# Shaping a minibinder against a YdeI/OmpD-like protein

The target is a bacteriocin resistance YdeI/OmpD-like protein from Verrucomicrobiales, possibly one domain of it: MPDRVVEFQSSAFPKYPNENEDLVNDNCWGKRLAEYVNEHLPEHGVPTNGILCEDWGWLVYLENADFSMFIGCGVMDEGDEDDQDGEASDDDPSKYAMPPSAQPRLPKGVNEFIMFVNAEPGFLKRLFRKVNTAPAVERAEQALKDMMAAAPGMFQSVKWRDTSPK

The starting minibinder has 81 residues: MRRPRRPLADGERVPLYIVFRIAFAISRFDVRDPRGRRRIVRILRGFGIPESKIERVLSALESSPSGNLRSVFRILLDILA

The two are predicted to dock like this:
């Protein structure tokens, strides 16, 4: 099954002033978005079960009896420029760090986010080869679409990207 | 630290959370600098990415007008996912 990613812009989910206290990676934030999904996705038929911070962003656990599912929530924001001054090793990575982007920035206060559905069948389920995650993934994707459509002021420039091989 | 065996066959797709993790790992390095390029290659190999796709990623990164996280993630989506 092709995986799908949704990208959107929003001013509704800024980083919390103290979010770094919860983060594994200071550049991989998005707690407000994950909280919103956790609260509102159930209104569209997909129960949720809390949020967790990862080293790439935040996830929202979905309730599912058959296998583990979550919504991944990530921000496409560039890291703080101060992070590039950190000393990491004898081979100083700052000497070959990416220069600041020349591309136009998003409007002030607007961030770009991604979301995606992840489904992980359990070890025993894999052994039986009877696990089809596609219907649950498609329901979760549709619930995301419905949630976003219900709040168009919060979810702007929405674009779904099909990850199927060309 | 143990690296997984090369789990990816030619047609296998990288899970999206891994694509996003790779994007964060490599977007801080300048592909046009030989040392940055070598670090990017090492990271991609560590995730089990086949050499043909690594070359496609490097070529796309070199051709990109921007090296920010957004551009890197979109390149990786197109090639790895």
């Amino acid at each position: 099954m092709p995986d799908r990613v949704v990208e959107f812009q929003s001013s509704a989910f800024p980083k919390y002033p103290n979010e770094n206290e919860d983060l594994v990676n200071d550049n991989c934030w998005g707690k407000r978005l994950a909280e919103y999904v956790n609260e509102h996705l159930p209104e569209h038929g997909v129960p949720t079960n809390g949020i967790l911070c990862e080293d790439w962003g935040w996830l929202v656990y979905l309730e599912n009896a058959d296998f583990s599912m979550f919504i991944g929530c990530g921000v496409m924001d560039e890291g703080d420029e101060d992070d590039q001054d950190g000393e990491a090793s004898d081979d100083d990575p700052s000497k070959y760090a990416m220069p600041p982007s020349a591309q136009p920035r998003l409007p002030k206060g607007v961030n770009e986010f991604i979301m995606f559905v992840n489904a992980e069948p359990g070890f025993l389920k894999r052994l039986f080869r009877k696990v089809n995650t596609a219907p649950a993934v498609e329901r979760a994707e549709q619930a995301l679409k419905d949630m976003m459509a219900a709040a168009p002021g919060m979810f702007q420039s929405v674009k779904w990207r099909d990850t199927s091989p060309k | 630290m143990r690296r997984p065996r090369r789990p990816l066959a030619d047609g296998e797709r990288v899970p999206l959370y891994i694509v996003f993790r790779i994007a964060f790992a490599i977007s801080r390095f300048d592909v046009r600098d030989p040392r940055g390029r070598r670090r990017i290659v090492r990271i991609l190999r560590g995730f089990g990415i086949p050499e043909s796709k690594i070359e496609r990623v490097l070529s796309a990164l070199e051709s990109s007008p921007s090296g920010n996280l957004r551009s890197v993630f979109r390149i990786l989506l197109d090639i790895l996912a």

The site spans target strands bearing Val5, Ile114 and Phe116, with charged Glu7, Glu112 and Arg161 nearby. Target loops add Trp56, Met76 and Tyr96. The binder meets this surface mainly through helices 1 and 4 and the loop after helix 1. Every structure and binding effect here is computed, not measured.

Each trial alters the parent, the best design so far.

## Trial 1

Q: Do R13V, L16Y and F73W weaken predicted binding?

A: Yes, they do. In the parent, Arg13 hydrogen-bonds to the backbone of target Met1, while binder Leu16 and Phe73 both rest on target Val5. The variant cannot be placed reliably. Larger rings may crowd this patch, but no substitution can be blamed individually.

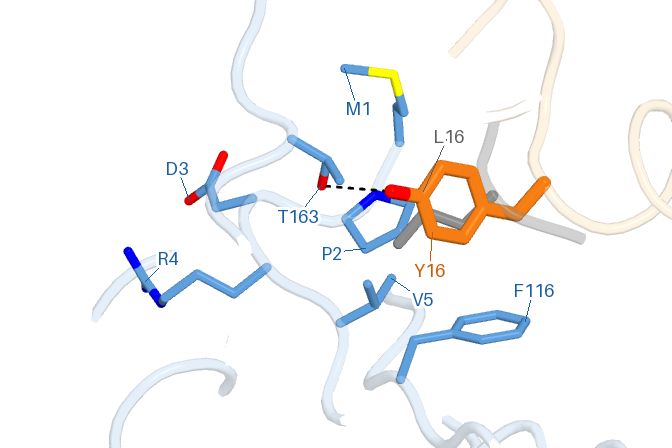
L16Y near target Asp3, Val5 and Phe116, with the old side chain gray, the new one orange and target residues blue. Dashes in these pictures mark polar contacts in a single prediction; the text goes by what most predictions agree on, which may be fewer bonds.

## Trial 2

Q: What would you expect if the binder carried F20W and R28K?

A: Expect stronger binding, probably. In helix 1, Trp20 keeps phenylalanine's contacts with target Trp56, Gly74, Met76 and Ile114, adds Val75, and hydrogen-bonds to the Trp56 backbone. Binder Lys28 preserves a backbone bond to target Met98. The larger indole, with its NH donor, is the likelier contributor, though it is not tested alone. Both substitutions carry forward.

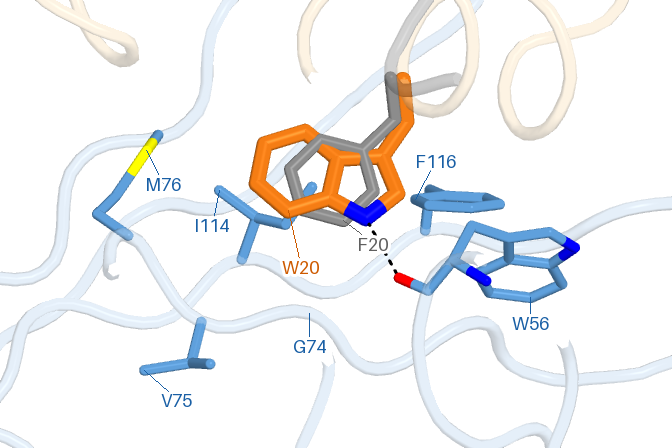
F20W among target Trp56, Gly74, Val75, Met76 and Ile114.

## Trial 3

Q: What, if anything, would you expect L69F to do to binding strength?

A: Weaken it greatly, by the prediction. Leu69, in binder helix 4, sits against target Met76 and Glu78; with phenylalanine, no dependable complex emerges. This spot may need leucine's particular shape, which a flat ring cannot copy.

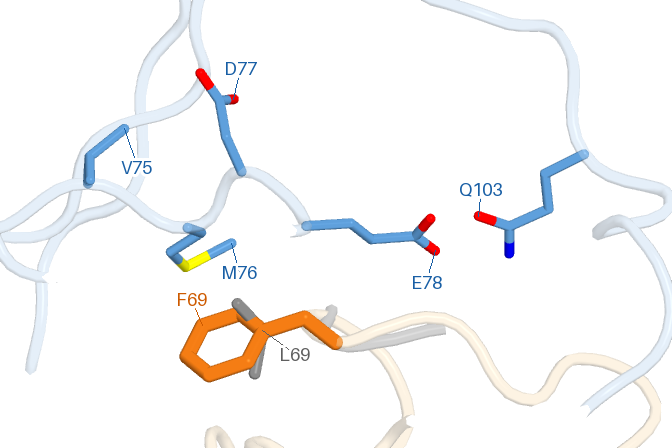
L69F beside target Met76 and Glu78.

## Trial 4

Q: Do F24Y, L69Y and R74K weaken modelled binding?

A: Yes, severely. The parent's Phe24 touches target Cys28, its Leu69 touches target Met76, and its Arg74 pairs with target Glu7. The variant's placement is too uncertain to describe. Replacing Leu69 is a reasonable suspect after trial 3, though the other substitutions may contribute.

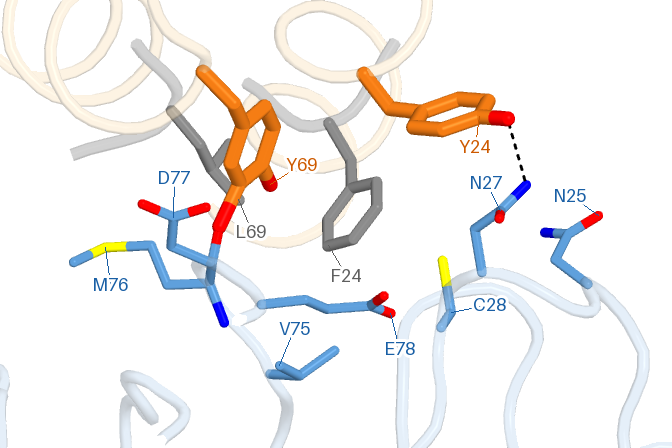
F24Y and L69Y near target Cys28, Met76 and Glu78.

## Trial 5

Q: What would you expect from F24Y, D30M and L69S together?

A: Expect much weaker binding, likely. Besides positions 24 and 69, this alters binder Asp30, whose backbone bonds to target Tyr96. Again no trustworthy arrangement appears. Serine may be too small and polar to replace leucine against target Met76, but its effect is not isolated.

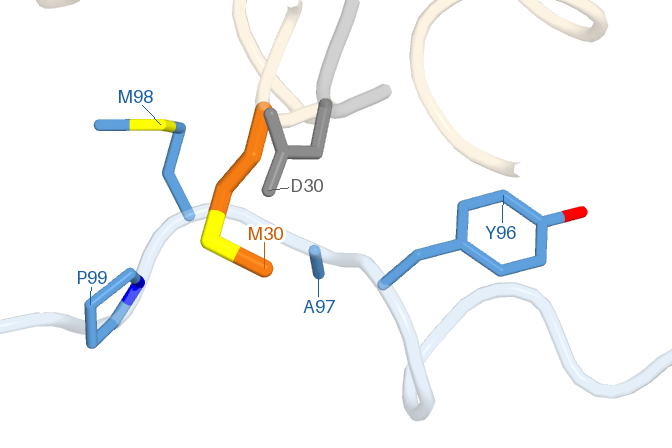
D30M beside target Tyr96 and Met98.

## Trial 6

Q: How would you expect R74H to affect binding, if at all?

A: Probably strengthen it, the prediction says. Binder Arg74 forms a salt bridge from helix 4 to target Glu7, but also lies against positively charged target Arg161. His74 touches both and hydrogen-bonds to Glu7. Being mostly neutral, it plausibly relieves repulsion while keeping a polar partner. R74H joins the parent.

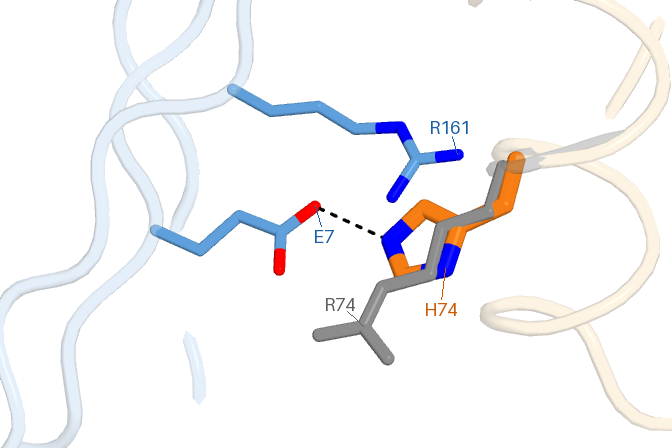
R74H with target Glu7 and Arg161.

## Trial 7

Q: Do F29V, D78F and A81K weaken computed binding?

A: Yes, greatly. In the parent, Phe29 leans on target Tyr96, Asp78 forms salt bridges with target Arg161 and Lys166, and Ala81 touches target Thr163. None of the replacements holds a steady contact, and the binder sits differently. Losing several footholds together may explain the shift.

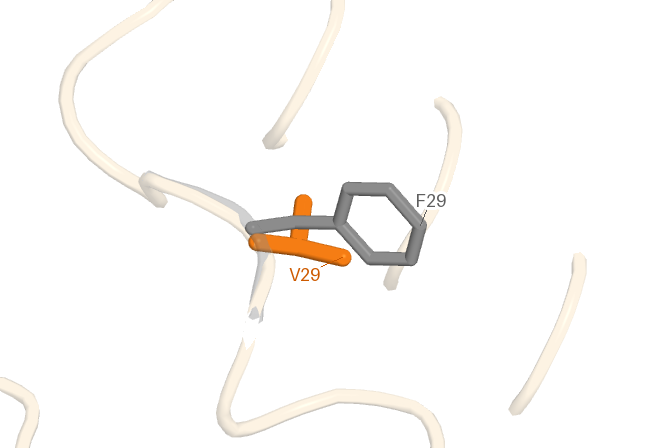
F29V, with the parent overlaid on the variant's pose and no target residue near enough to draw.

## Trial 8

Q: What would you expect if we applied F24I, N68S and R70K?

A: Expect much stronger binding, probably. Binder Ile24 retains phenylalanine's contact with target Cys28 and also reaches Trp56. Binder Asn68 rests on target Gln103, which Ser68 only grazes. Where binder Arg70 pairs with target Glu7 and Glu112, Lys70 pairs with Glu112 alone, lying against it and Met76. A snugger fit is plausible, but these modest changes neither fully explain the gain nor apportion it. All three carry forward.

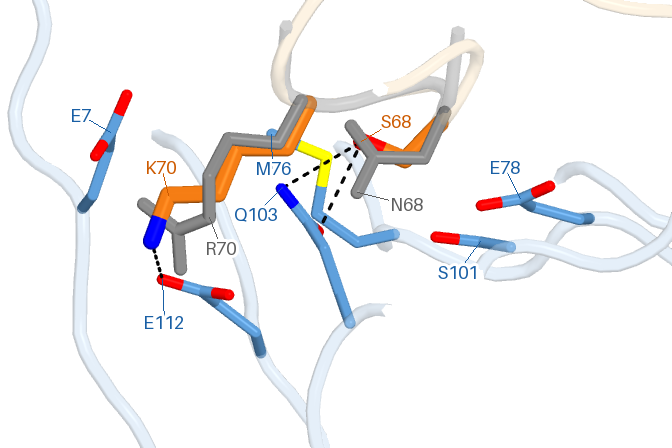
R70K and N68S near target Glu7, Met76, Gln103 and Glu112.

## Trial 9

Q: What should D30E, R35K and R39L do to predicted binding, if anything?

A: Probably nothing. Binder Glu30 keeps the backbone bond to target Tyr96. In helix 2, Lys35 gains a hydrogen bond to that tyrosine while Leu39 loses one, and binder Phe29 also loses touch with it. These changes may offset each other. The parent stays.

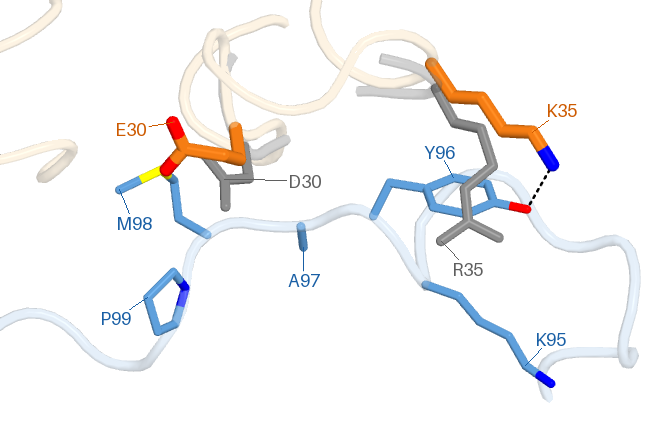
D30E and R35K around target Tyr96 and Met98.

## Trial 10

Q: Does D30M alone weaken predicted binding?

A: No, it looks unaffected. Binder Met30 keeps the backbone bond and adds packing against target Tyr96 and Pro99, without evident benefit, so Asp30 stays. This suggests that trial 5 suffers from its other substitutions, although the parent differs.

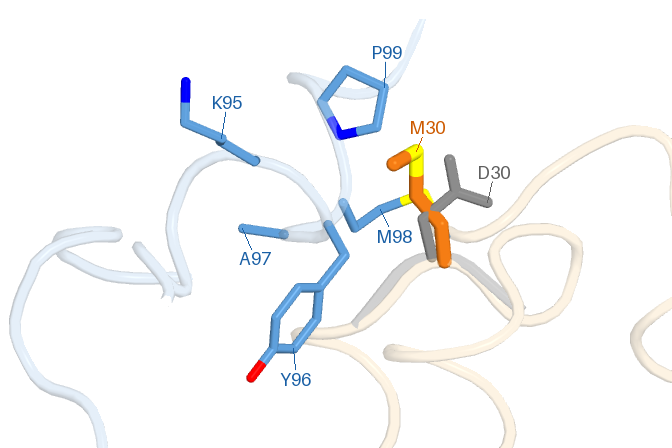
D30M alongside target Tyr96, Met98 and Pro99.

## Trial 11

Q: What would you expect of a binder with R35F and S71Q?

A: Expect roughly unchanged binding. Phe35 gives up arginine's contact with target Tyr96, and binder Phe29 and Arg39 release that residue too. Neither serine nor glutamine at binder position 71 steadily touches the target. These side-chain contacts with Tyr96 seem dispensable. Neither substitution is kept.

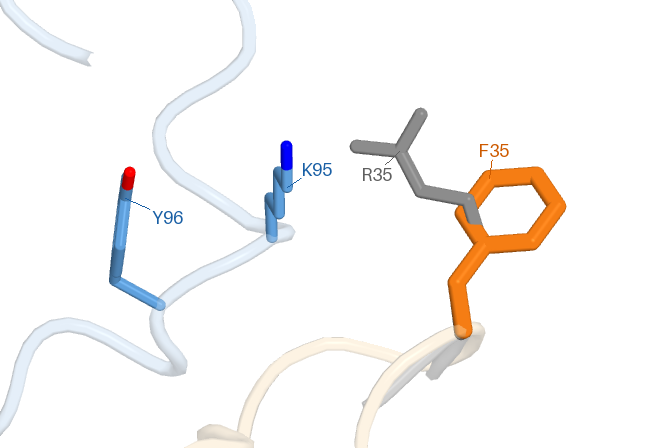
R35F near target Lys95 and Tyr96.

## Trial 12

Q: What effect, if any, would you expect from Y17D and I24R?

A: Weaker binding is predicted. Tyr17, in binder helix 1, lies against target Trp56, Phe70, Phe116 and Asn118 and hydrogen-bonds to Glu120. Asp17 keeps those four neighbors but bonds to Asn118 instead. Binder Arg24 adds bonds to the target backbone, while binder Arg13 loses its salt bridge to target Asp3. Placing charges among nonpolar residues may cost more than the new bonds repay.

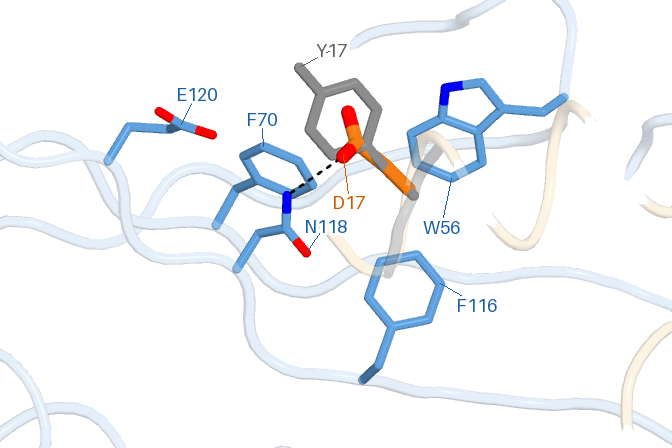
Y17D among target Trp56, Phe70, Phe116, Asn118 and Glu120.

## Trial 13

Q: Does Y17E weaken modelled binding?

A: Yes, it does. Binder Glu17 hydrogen-bonds to target Trp56, but brings negative charge near Glu120, tyrosine's former partner. Binder Leu69 also loses its hold on target Glu78. Consistent with trial 12, this aromatic patch appears to suit a ring better than a carboxylate.

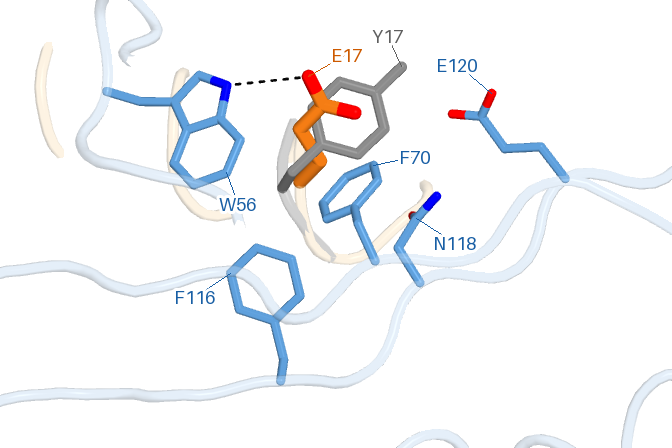
Y17E with target Trp56, Phe70, Phe116 and Glu120.

## Trial 14

Q: What would you expect on combining Y17F, K28M and K70I?

A: Expect far weaker binding, likely. Phe17 lacks the hydroxyl that bonds to target Glu120, and Ile70 cannot form a salt bridge with target Glu112. Met28 could in principle keep its backbone bond. The lost polar links are plausible causes, but there is no reliable structure to check.

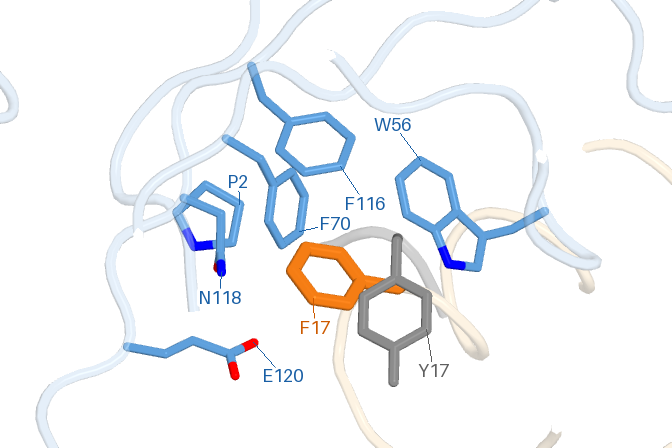
Y17F near target Trp56, Phe116 and Glu120.

## Trial 15

Q: What do you expect D30S to do to binding strength?

A: Probably nothing, according to the prediction. Like aspartate, binder Ser30 bonds through its backbone to target Tyr96 and touches Met98. Glutamate and methionine do too, suggesting that the main chain does the work. The parent keeps Asp30.

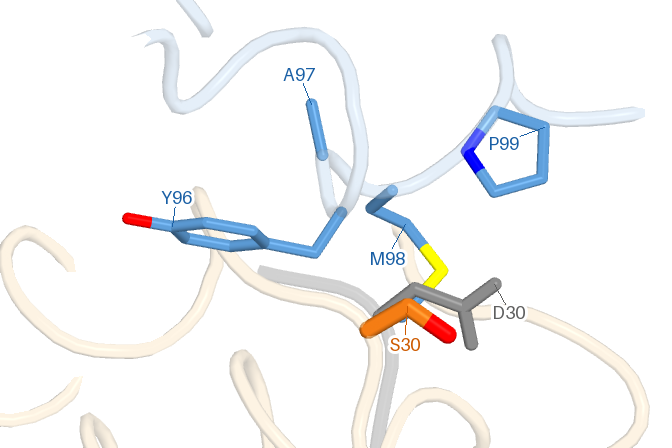
D30S beside target Tyr96 and Met98.

## Trial 16

Q: Does R21Q weaken computed binding?

A: No, it looks unchanged. Binder Arg21, in helix 1, forms a salt bridge with target Asp55 and lies against Trp56. Gln21 hydrogen-bonds to Asp55 and still touches Trp56, so a neutral polar partner seems sufficient. Arg21 stays.

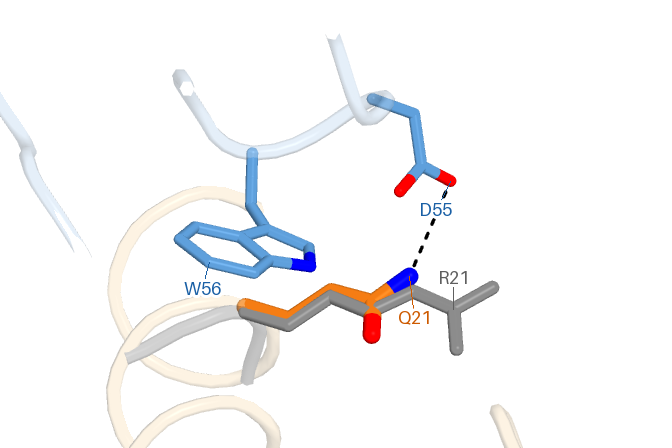
R21Q with target Asp55 and Trp56.

## What this target wants

The best design comes from trial 8. It carries F20W, F24I, R28K, N68S, R70K and R74H, and is predicted to bind far better than the start: MRRPRRPLADGERVPLYIVWRIAIAISKFDVRDPRGRRRIVRILRGFGIPESKIERVLSALESSPSGSLKSVFHILLDILA

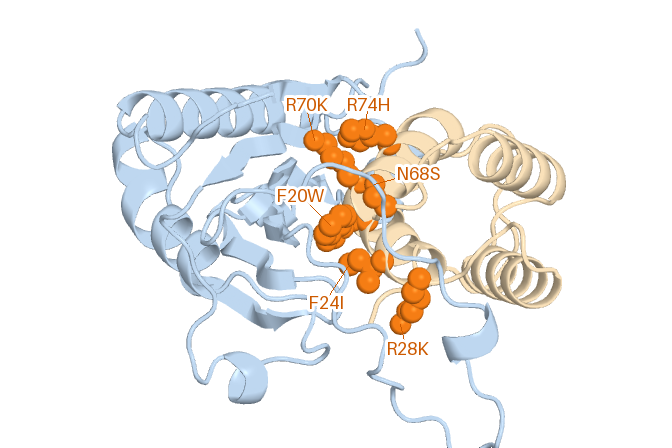
The final complex, with the target pale blue, the binder pale orange and the substituted side chains as orange spheres.

On binder helix 1, the predictions favor Tyr17, Trp20 and Ile24 around target Trp56: two aromatics that also hydrogen-bond, and a branched hydrophobe. On helix 4, they favor Leu69 against target Met76, Lys70 paired with target Glu112, and a mostly neutral His74 beside target Glu7 and Arg161. Binder Leu16 and Phe73 cover target Val5. Several of these preferences rest on grouped substitutions.

Binder positions 28 and 30 bond through the backbone, and position 30 tolerates varied side chains. The predictions disfavor acids at 17 and replacing Leu69. More tentatively, they warn against enlarging 16 and 73 together, stripping the polar groups from both 17 and 70, or giving up the contacts at 29, 78 and 81 at once.